Scientist: How does a helical minibinder grip a surface that mixes positive charges, negative charges and hydrophobic patches? That is the problem posed by this site on a bacterial NIPSNAP domain-containing protein.

The target is: MPVVSQVNEPIHELRIYEIFKNNKEAFHERFRDHAARIMKTYGFKIVAIWESEQPNRTEFVYLLEWPDKKTLDDSWAKFKADKEWIEIKKQMAAKHGELVGEIQDRVLYLKDYSPSKSLLVNR

The starting binder is: MSEAERHVERASRLLRRGGAGLSRREIRRFVEAAFRALLDVLGDDDDVQSLYVRILRALGSPDYRRRLRALHREFERYAERFRAALAAARRR

Predicted complex (target, then binder):
Amino acid sequence: MPVVSQVNEPIHELRIYEIFKNNKEAFHERFRDHAARIMKTYGFKIVAIWESEQPNRTEFVYLLEWPDKKTLDDSWAKFKADKEWIEIKKQMAAKHGELVGEIQDRVLYLKDYSPSKSLLVNR
Amino acid sequence: MSEAERHVERASRLLRRGGAGLSRREIRRFVEAAFRALLDVLGDDDDVQSLYVRILRALGSPDYRRRLRALHREFERYAERFRAALAAARRR
């Protein structure tokens, strides 16, 4: 059976980026100082941001909250097409090399027994 | 059909078939050409770059044919966006 969300329940998106010890500070600069700001103009709602460290792998992890899948798709398309963002990625890659390896992207649906029905109240 | 479109279509077919009938070197060449075409049209997209890295890592595995087949559906999502972008550009 497909996963069913009620009309007013948000959905979530978990993004897990492979980043690299040798230039992760440049990745954080790109995200913190540029991506997050531009994402906000396209309706992205970031719940939380983490870094995870394993012996052979550093990961940048963030959780997004969306009203529905259509908004998720539309906002991502607009963000990826943003000319300022495209130019920033080009400039940062030229200066620092590749900042991101593999990305995992998981759309998540809160279960009825979750303690919270939304992680960004009134947003 | 443009040369870029031929590269993307060829990569879609080879991933669906796990590169059957092709050497690893041939698969790598065809995948590289396809991703060059995708990035040209879709722009410098981290998710596209991620898929490219994942395909190259799959190709380095002993079980690469099965792993390539598992990545076909995700590749096709970008191929669909690629075709839509080209169709939109032609209308302008």
């Amino acid at each position: 059976m497909p996963v069913v969300s009620q009309v007013n329940e948000p959905i979530h998106e978990l993004r897990i980026y492979e980043i690299f010890k040798n230039n992760k500070e440049a990745f954080h600069e790109r995200f913190r100082d540029h991506a997050a700001r531009i994402m906000k103009t396209y309706g992205f709602k970031i719940v939380a941001i983490w870094e995870s460290e394993q012996p052979n792998r550093t990961e940048f992890v963030y959780l997004l909250e969306w009203p529905d899948k259509k908004t998720l798709d539309d906002s991502w398309a607009k963000f990826k097409a943003d000319k300022e963002w495209i130019e920033i990625k080009k400039q940062m890659a030229a200066k620092h090399g590749e900042l991101v390896g593999e990305i995992q992207d998981r759309v998540l649906y809160l279960k009825d027994y979750s303690p919270s029905k939304s992680l960004l109240v009134n947003r | 059909m443009s040369e870029a479109e031929r590269h993307v279509e060829r990569a879609s077919r080879l991933l669906r078939r796990g590169g059957a009938g092709l050497s690893r070197r041939e698969i790598r060449r065809f995948v590289e050409a396809a991703f060059r075409a995708l990035l040209d049209v879709l722009g410098d997209d981290d998710d596209v770059q991620s898929l490219y890295v994942r395909i190259l890592r799959a190709l380095g595995s002993p079980d690469y044919r099965r792993r390539l087949r598992a990545l076909h559906r995700e590749f096709e999502r970008y191929a669909e966006r690629f075709r839509a972008a080209l169709a939109a550009a032609r209308r302008r």

Colleague: The target offers basic R15, R30, K80, K89 and K90 alongside acidic E18, E98 and E102. The binder meets them with its third helix and the preceding loop. Nothing here is measured: structures and binding effects alike come from a model. Each variant is compared with the parent, the best design so far.

Scientist: What does D47R, early in the binder's third helix, do?

Colleague: Predicted binding is much weaker, and the variant has no reliable placement. D47 forms salt bridges with target R15 and K80, so arginine probably turns attraction into repulsion.

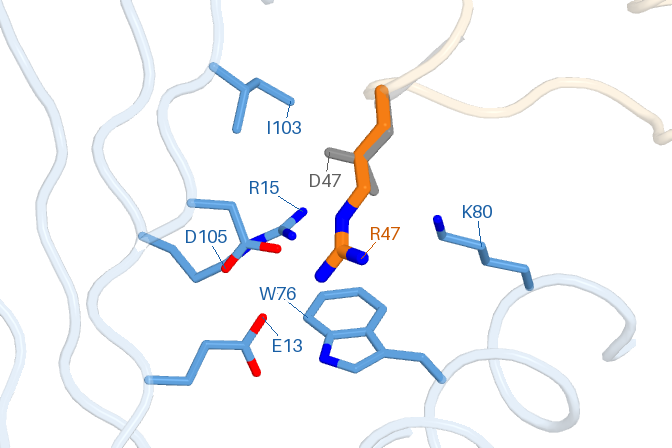
D47R overlaid on the parent's pose near target R15 and K80, with the old side chain gray, the new orange and target residues blue. In every panel, a dashed line is a polar contact in that particular model; only those that persist from model to model count as bonds in the text.

Scientist: And D46T with R54I, in the same helix?

Colleague: The pair is computed to be strongly unfavorable, leaving the binding mode uncertain. Threonine cannot reproduce D46's salt bridge to target R30, and isoleucine removes a positive side chain lying against target E102. Either could matter.

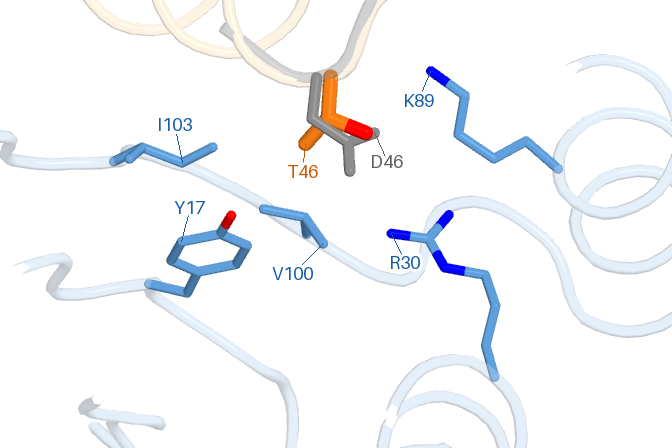
D46T overlaid on the parent's pose near target Y17, R30 and V100.

Scientist: What about D45V in the loop, together with D47A?

Colleague: This is a far poorer predicted binder, with no dependable pose. Both aspartates pair with target K80, and D47 also with R15. Nonpolar replacements presumably leave those charges without partners.

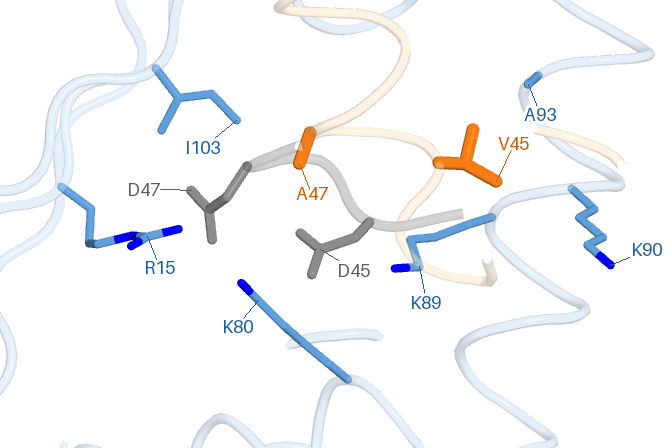
D45V and D47A with target R15, K80 and K89.

Scientist: How do D45R and D46K fare together?

Colleague: Predicted binding is far weaker, and the model cannot settle on an arrangement. Positive side chains replace the acidic partners of target K80 and R30, which suggests repulsion. The starting design remains the parent.

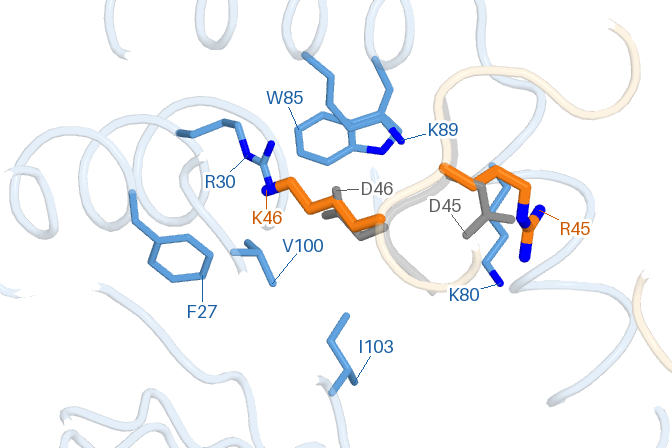
D45R and D46K overlaid on the parent's pose near target R30, K80 and K89.

Scientist: What happens with D44Y, in the loop?

Colleague: It is a much better predicted binder and becomes the parent. D44 makes only a backbone hydrogen bond to target K89. Tyrosine keeps that and rests against K89, K90 and A93, plausibly because a ring suits the hydrocarbon stems of lysines. Binder Q49 also gains contact with target E98, and binder S50 and V53 with G101, while D47 loses target R15, and binder S50 and R57 no longer lie against E102.

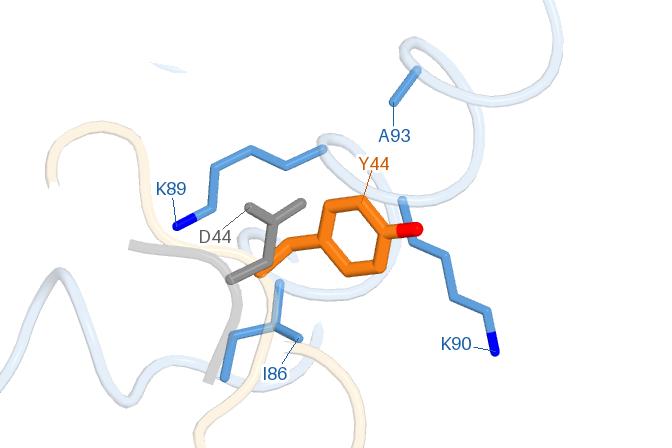
D44Y with target I86, K89, K90 and A93.

Scientist: Take D47E with Y52K, both in the third helix.

Colleague: Predicted binding is about the same, so the parent stays. The longer glutamate reaches target R15 as well as K80, and lysine swaps tyrosine's contact with target E98 for a salt bridge. Binder D45 loses its bridge to K80, perhaps offsetting those gains.

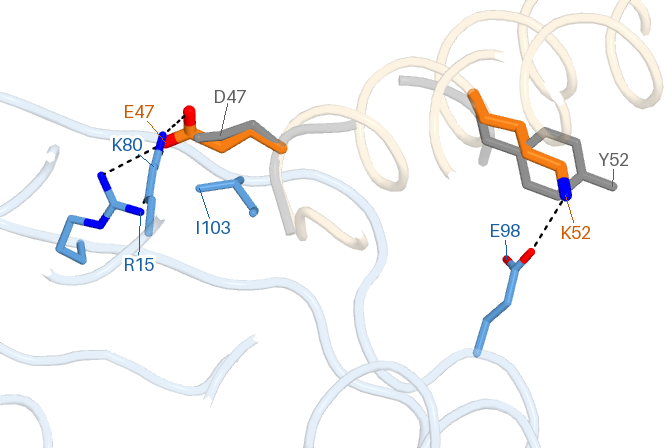
D47E and Y52K with target R15, K80 and E98.

Scientist: And Y52K with R67E, in the fourth helix?

Colleague: The pair is computed to be roughly neutral and is not kept. Here K52 finds no lasting partner in place of tyrosine's contact with target E98, and position 67 has none before or after.

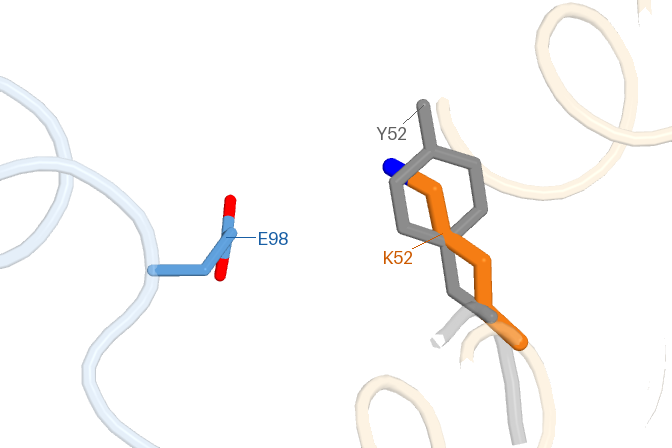
Y52K with target E98.

Scientist: What if D47E is combined with R67E?

Colleague: That is computed to be highly unfavorable. E47 again bridges target R15 and K80, binder D45 again loses K80, and E67 has no steady partner. Each change is tolerated alongside Y52K, so the contacts don't explain this result.

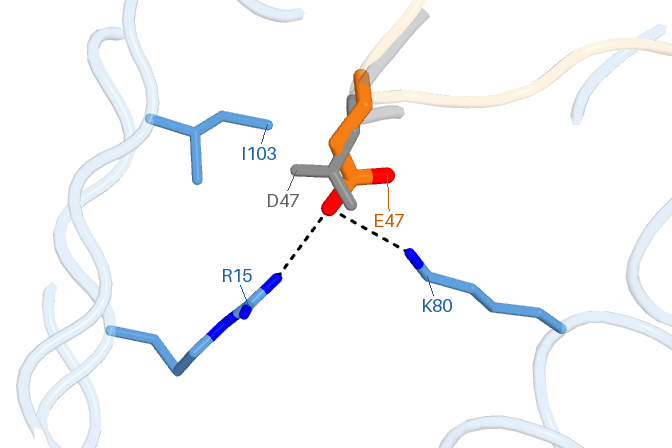
D47E with target R15, K80 and I103.

Scientist: What about R17S, in the first helix?

Colleague: Predicted binding is essentially unchanged. Neither side chain engages the target consistently, and the parent stays.

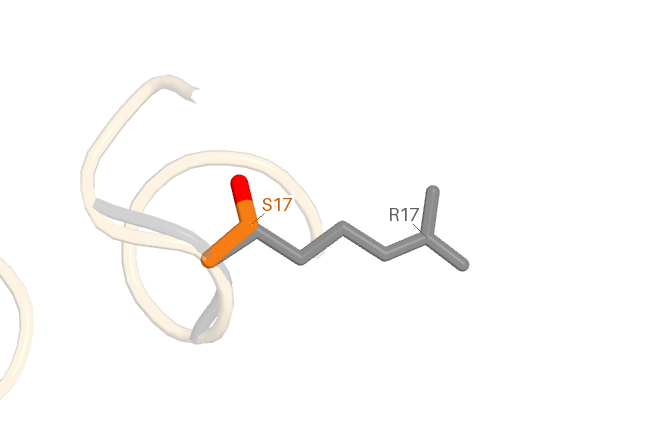
R17S, with no target residue close enough to draw.

Scientist: How about D47R with Q49R, two positions along?

Colleague: The variant is a much poorer predicted binder and lacks a trustworthy pose. It gives up D47's bridge to target K80 and replaces the glutamine lying against target E98. D47R alone is already damaging in the starting design, so Q49R need not be responsible.

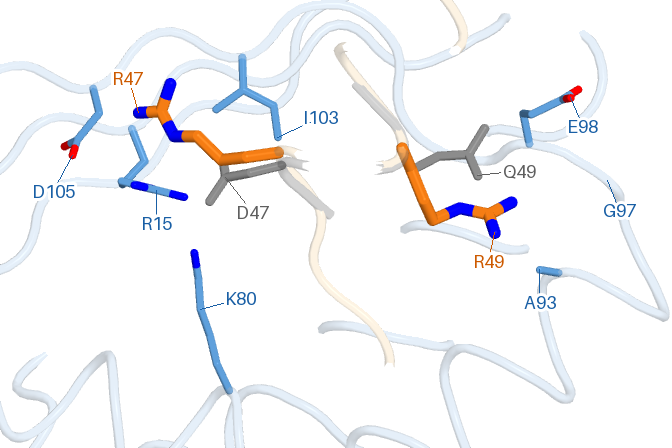
D47R and Q49R overlaid on the parent's pose near target R15, K80 and E98.

Scientist: What does S50F do, further along that helix?

Colleague: Predicted binding is much weaker, with no convincing placement. The small serine nestles against target I103 and hydrogen-bonds to the backbone of G101 and I103. Phenylalanine has no hydroxyl for those bonds and probably doesn't fit so close to the strand.

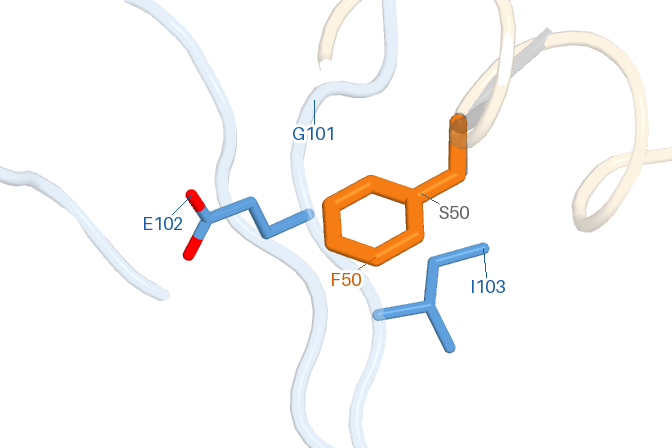
S50F overlaid on the parent's pose near target G101, E102 and I103.

Scientist: And G43H, in the loop, with Y52K?

Colleague: Predicted binding is stronger, and both changes join D44Y in the new parent. Glycine only grazes target I86, whereas histidine leans on it and makes a backbone hydrogen bond to K89. K52 replaces tyrosine's contact with a salt bridge to target E98. Binder D47 regains target R15, Q49 hydrogen-bonds to E98 and S50 meets E102, though Y44 lets go of K89 and A93. Since Y52K brings no gain in its earlier pairings, histidine may be the cause, but no variant isolates it.

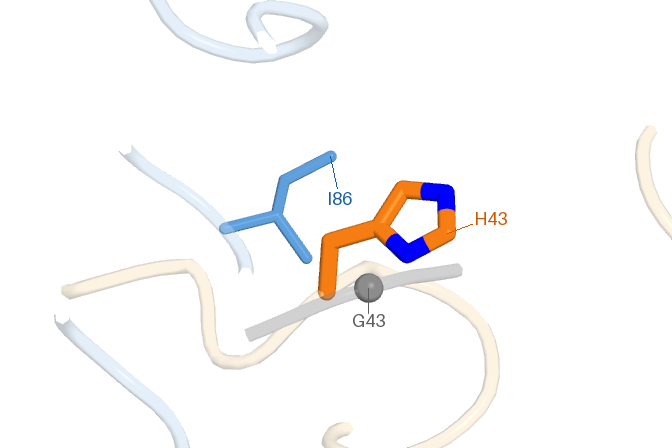
G43H with target I86.

Scientist: What comes of D46Y, at the start of the third helix?

Colleague: It is computed to be strongly unfavorable. Aspartate bridges target R30 and touches V100. Tyrosine hydrogen-bonds to R30 and lies against R30, K89 and V100, while binder Q49 loses V100. Binder Y44 and V53 also gain contacts, but the additions apparently don't compensate for exchanging a compact, charged side chain for a bulky ring.

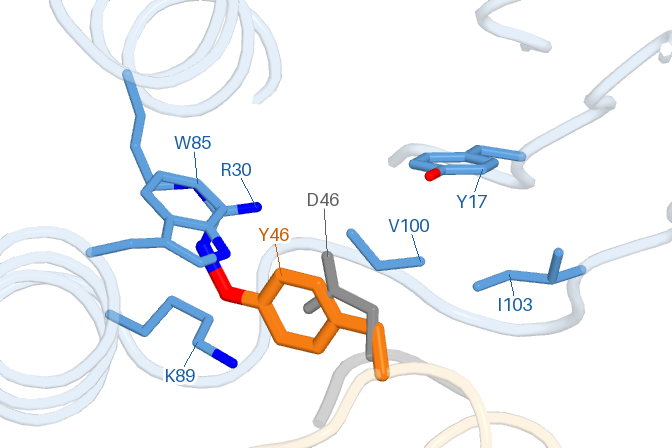
D46Y with target R30, W85, K89 and V100.

Scientist: What about F30V, in the binder's second helix?

Colleague: It is neither a better nor a poorer predicted binder. Neither the ring nor the smaller valine holds a target contact, and the change is dropped.

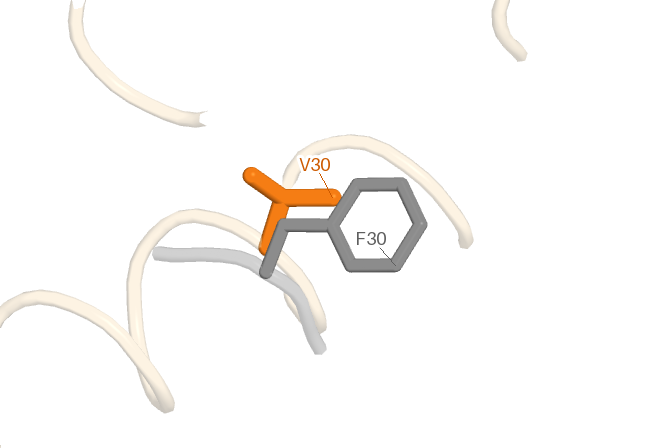
F30V, with no target residue within drawing range.

Scientist: And L22S, in an earlier loop?

Colleague: Predicted binding stays about level, as position 22 is off the interface either way. Binder S50 picks up a hydrogen bond to target G101's backbone, without evident benefit, so the parent stands.

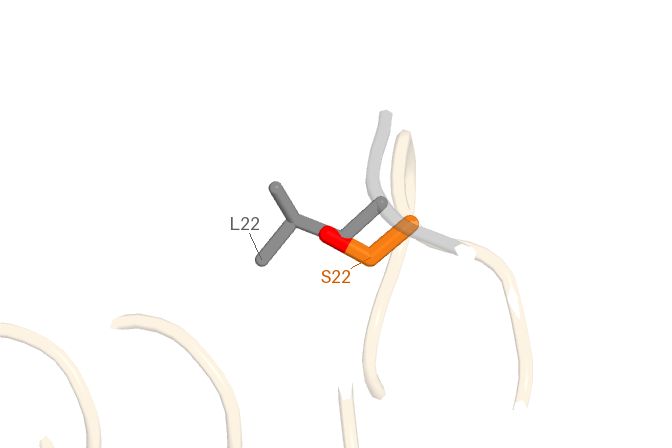
L22S, with no target residue near enough to show.

Scientist: What does Y44F do in the interface loop?

Colleague: The change is computed to be about neutral. Both rings rest on target K90, suggesting that the hydroxyl is dispensable. Binder R81 comes near the like-charged target K80 with no clear cost. Tyrosine stays.

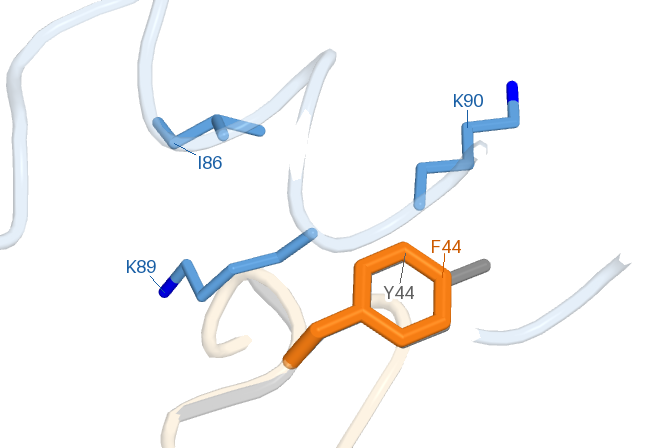
Y44F with target I86, K89 and K90.

Scientist: How do D46L and V53F fare, both in the third helix?

Colleague: Predicted binding is much the same, and the pair is not kept. Leucine gives up target R30 and V100 and touches K89, while phenylalanine extends valine's contact with target G101 to F20 and E98. Binder Y44 regains K89, and Q49 trades its E98 hydrogen bond for one to V100's backbone. The larger contact at 53 may offset the lost salt bridge, but the effects cannot be separated.

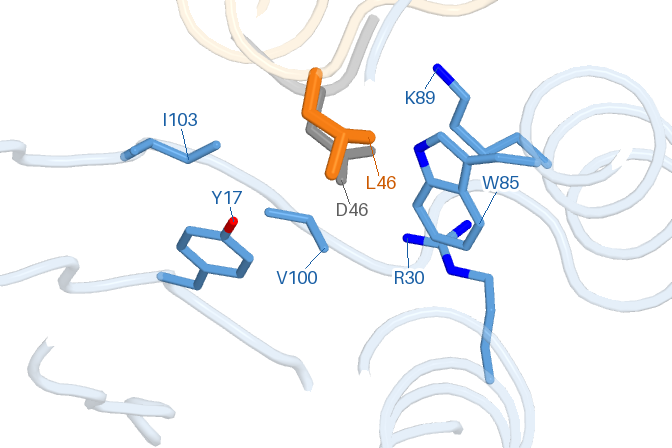
D46L with target R30, K89 and V100.

Scientist: And V41A, in the second helix?

Colleague: Predicted binding hardly moves. Neither valine nor alanine keeps in touch with the target, and the parent stays.

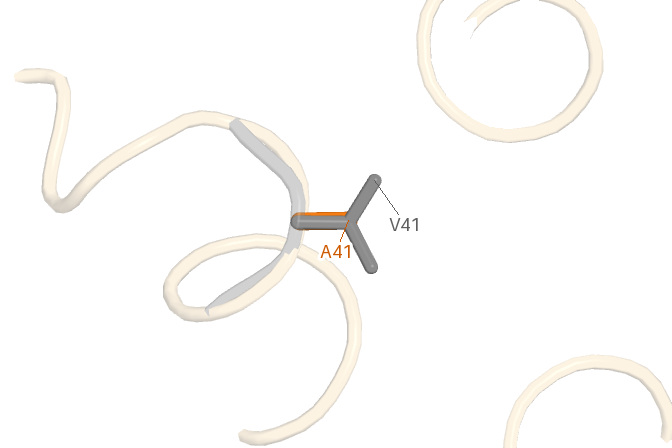
V41A, with no target residue close enough to appear.

Scientist: Which design comes out best overall?

Colleague: The one carrying G43H, D44Y and Y52K. It is a far better predicted binder than the start, with a confidently modelled interface.

Its sequence is: MSEAERHVERASRLLRRGGAGLSRREIRRFVEAAFRALLDVLHYDDDVQSLKVRILRALGSPDYRRRLRALHREFERYAERFRAALAAARRR

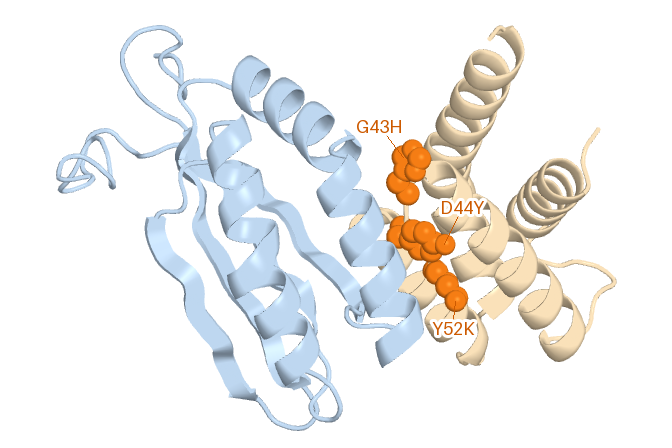
The final complex, with the target pale blue, the binder pale orange and side chains that differ from the start as orange spheres.

Scientist: So what does this target want from a binder?

Colleague: The predictions favor an acidic cluster at binder positions 45 to 47, facing target K80, R30 and R15. Aspartate is the safest choice there, although glutamate at 47 and leucine at 46 are each tolerated in one pairing. They favor an aromatic ring at 44 against target K90, the clearest single gain, and a small hydrogen-bonding serine at 50 beside the target's strand. Histidine at 43 against target I86 and lysine at 52 opposite E98 are favored as a pair.

Binder Q49, V53, R54 and R57 complete the interface, meeting target E98, V100, G101, E102 and E18, though their individual worth is unresolved. The predictions argue against positive charge in the acidic cluster, neutralizing both 45 and 47, combining D47E with R67E, and bulky rings at 46 or 50.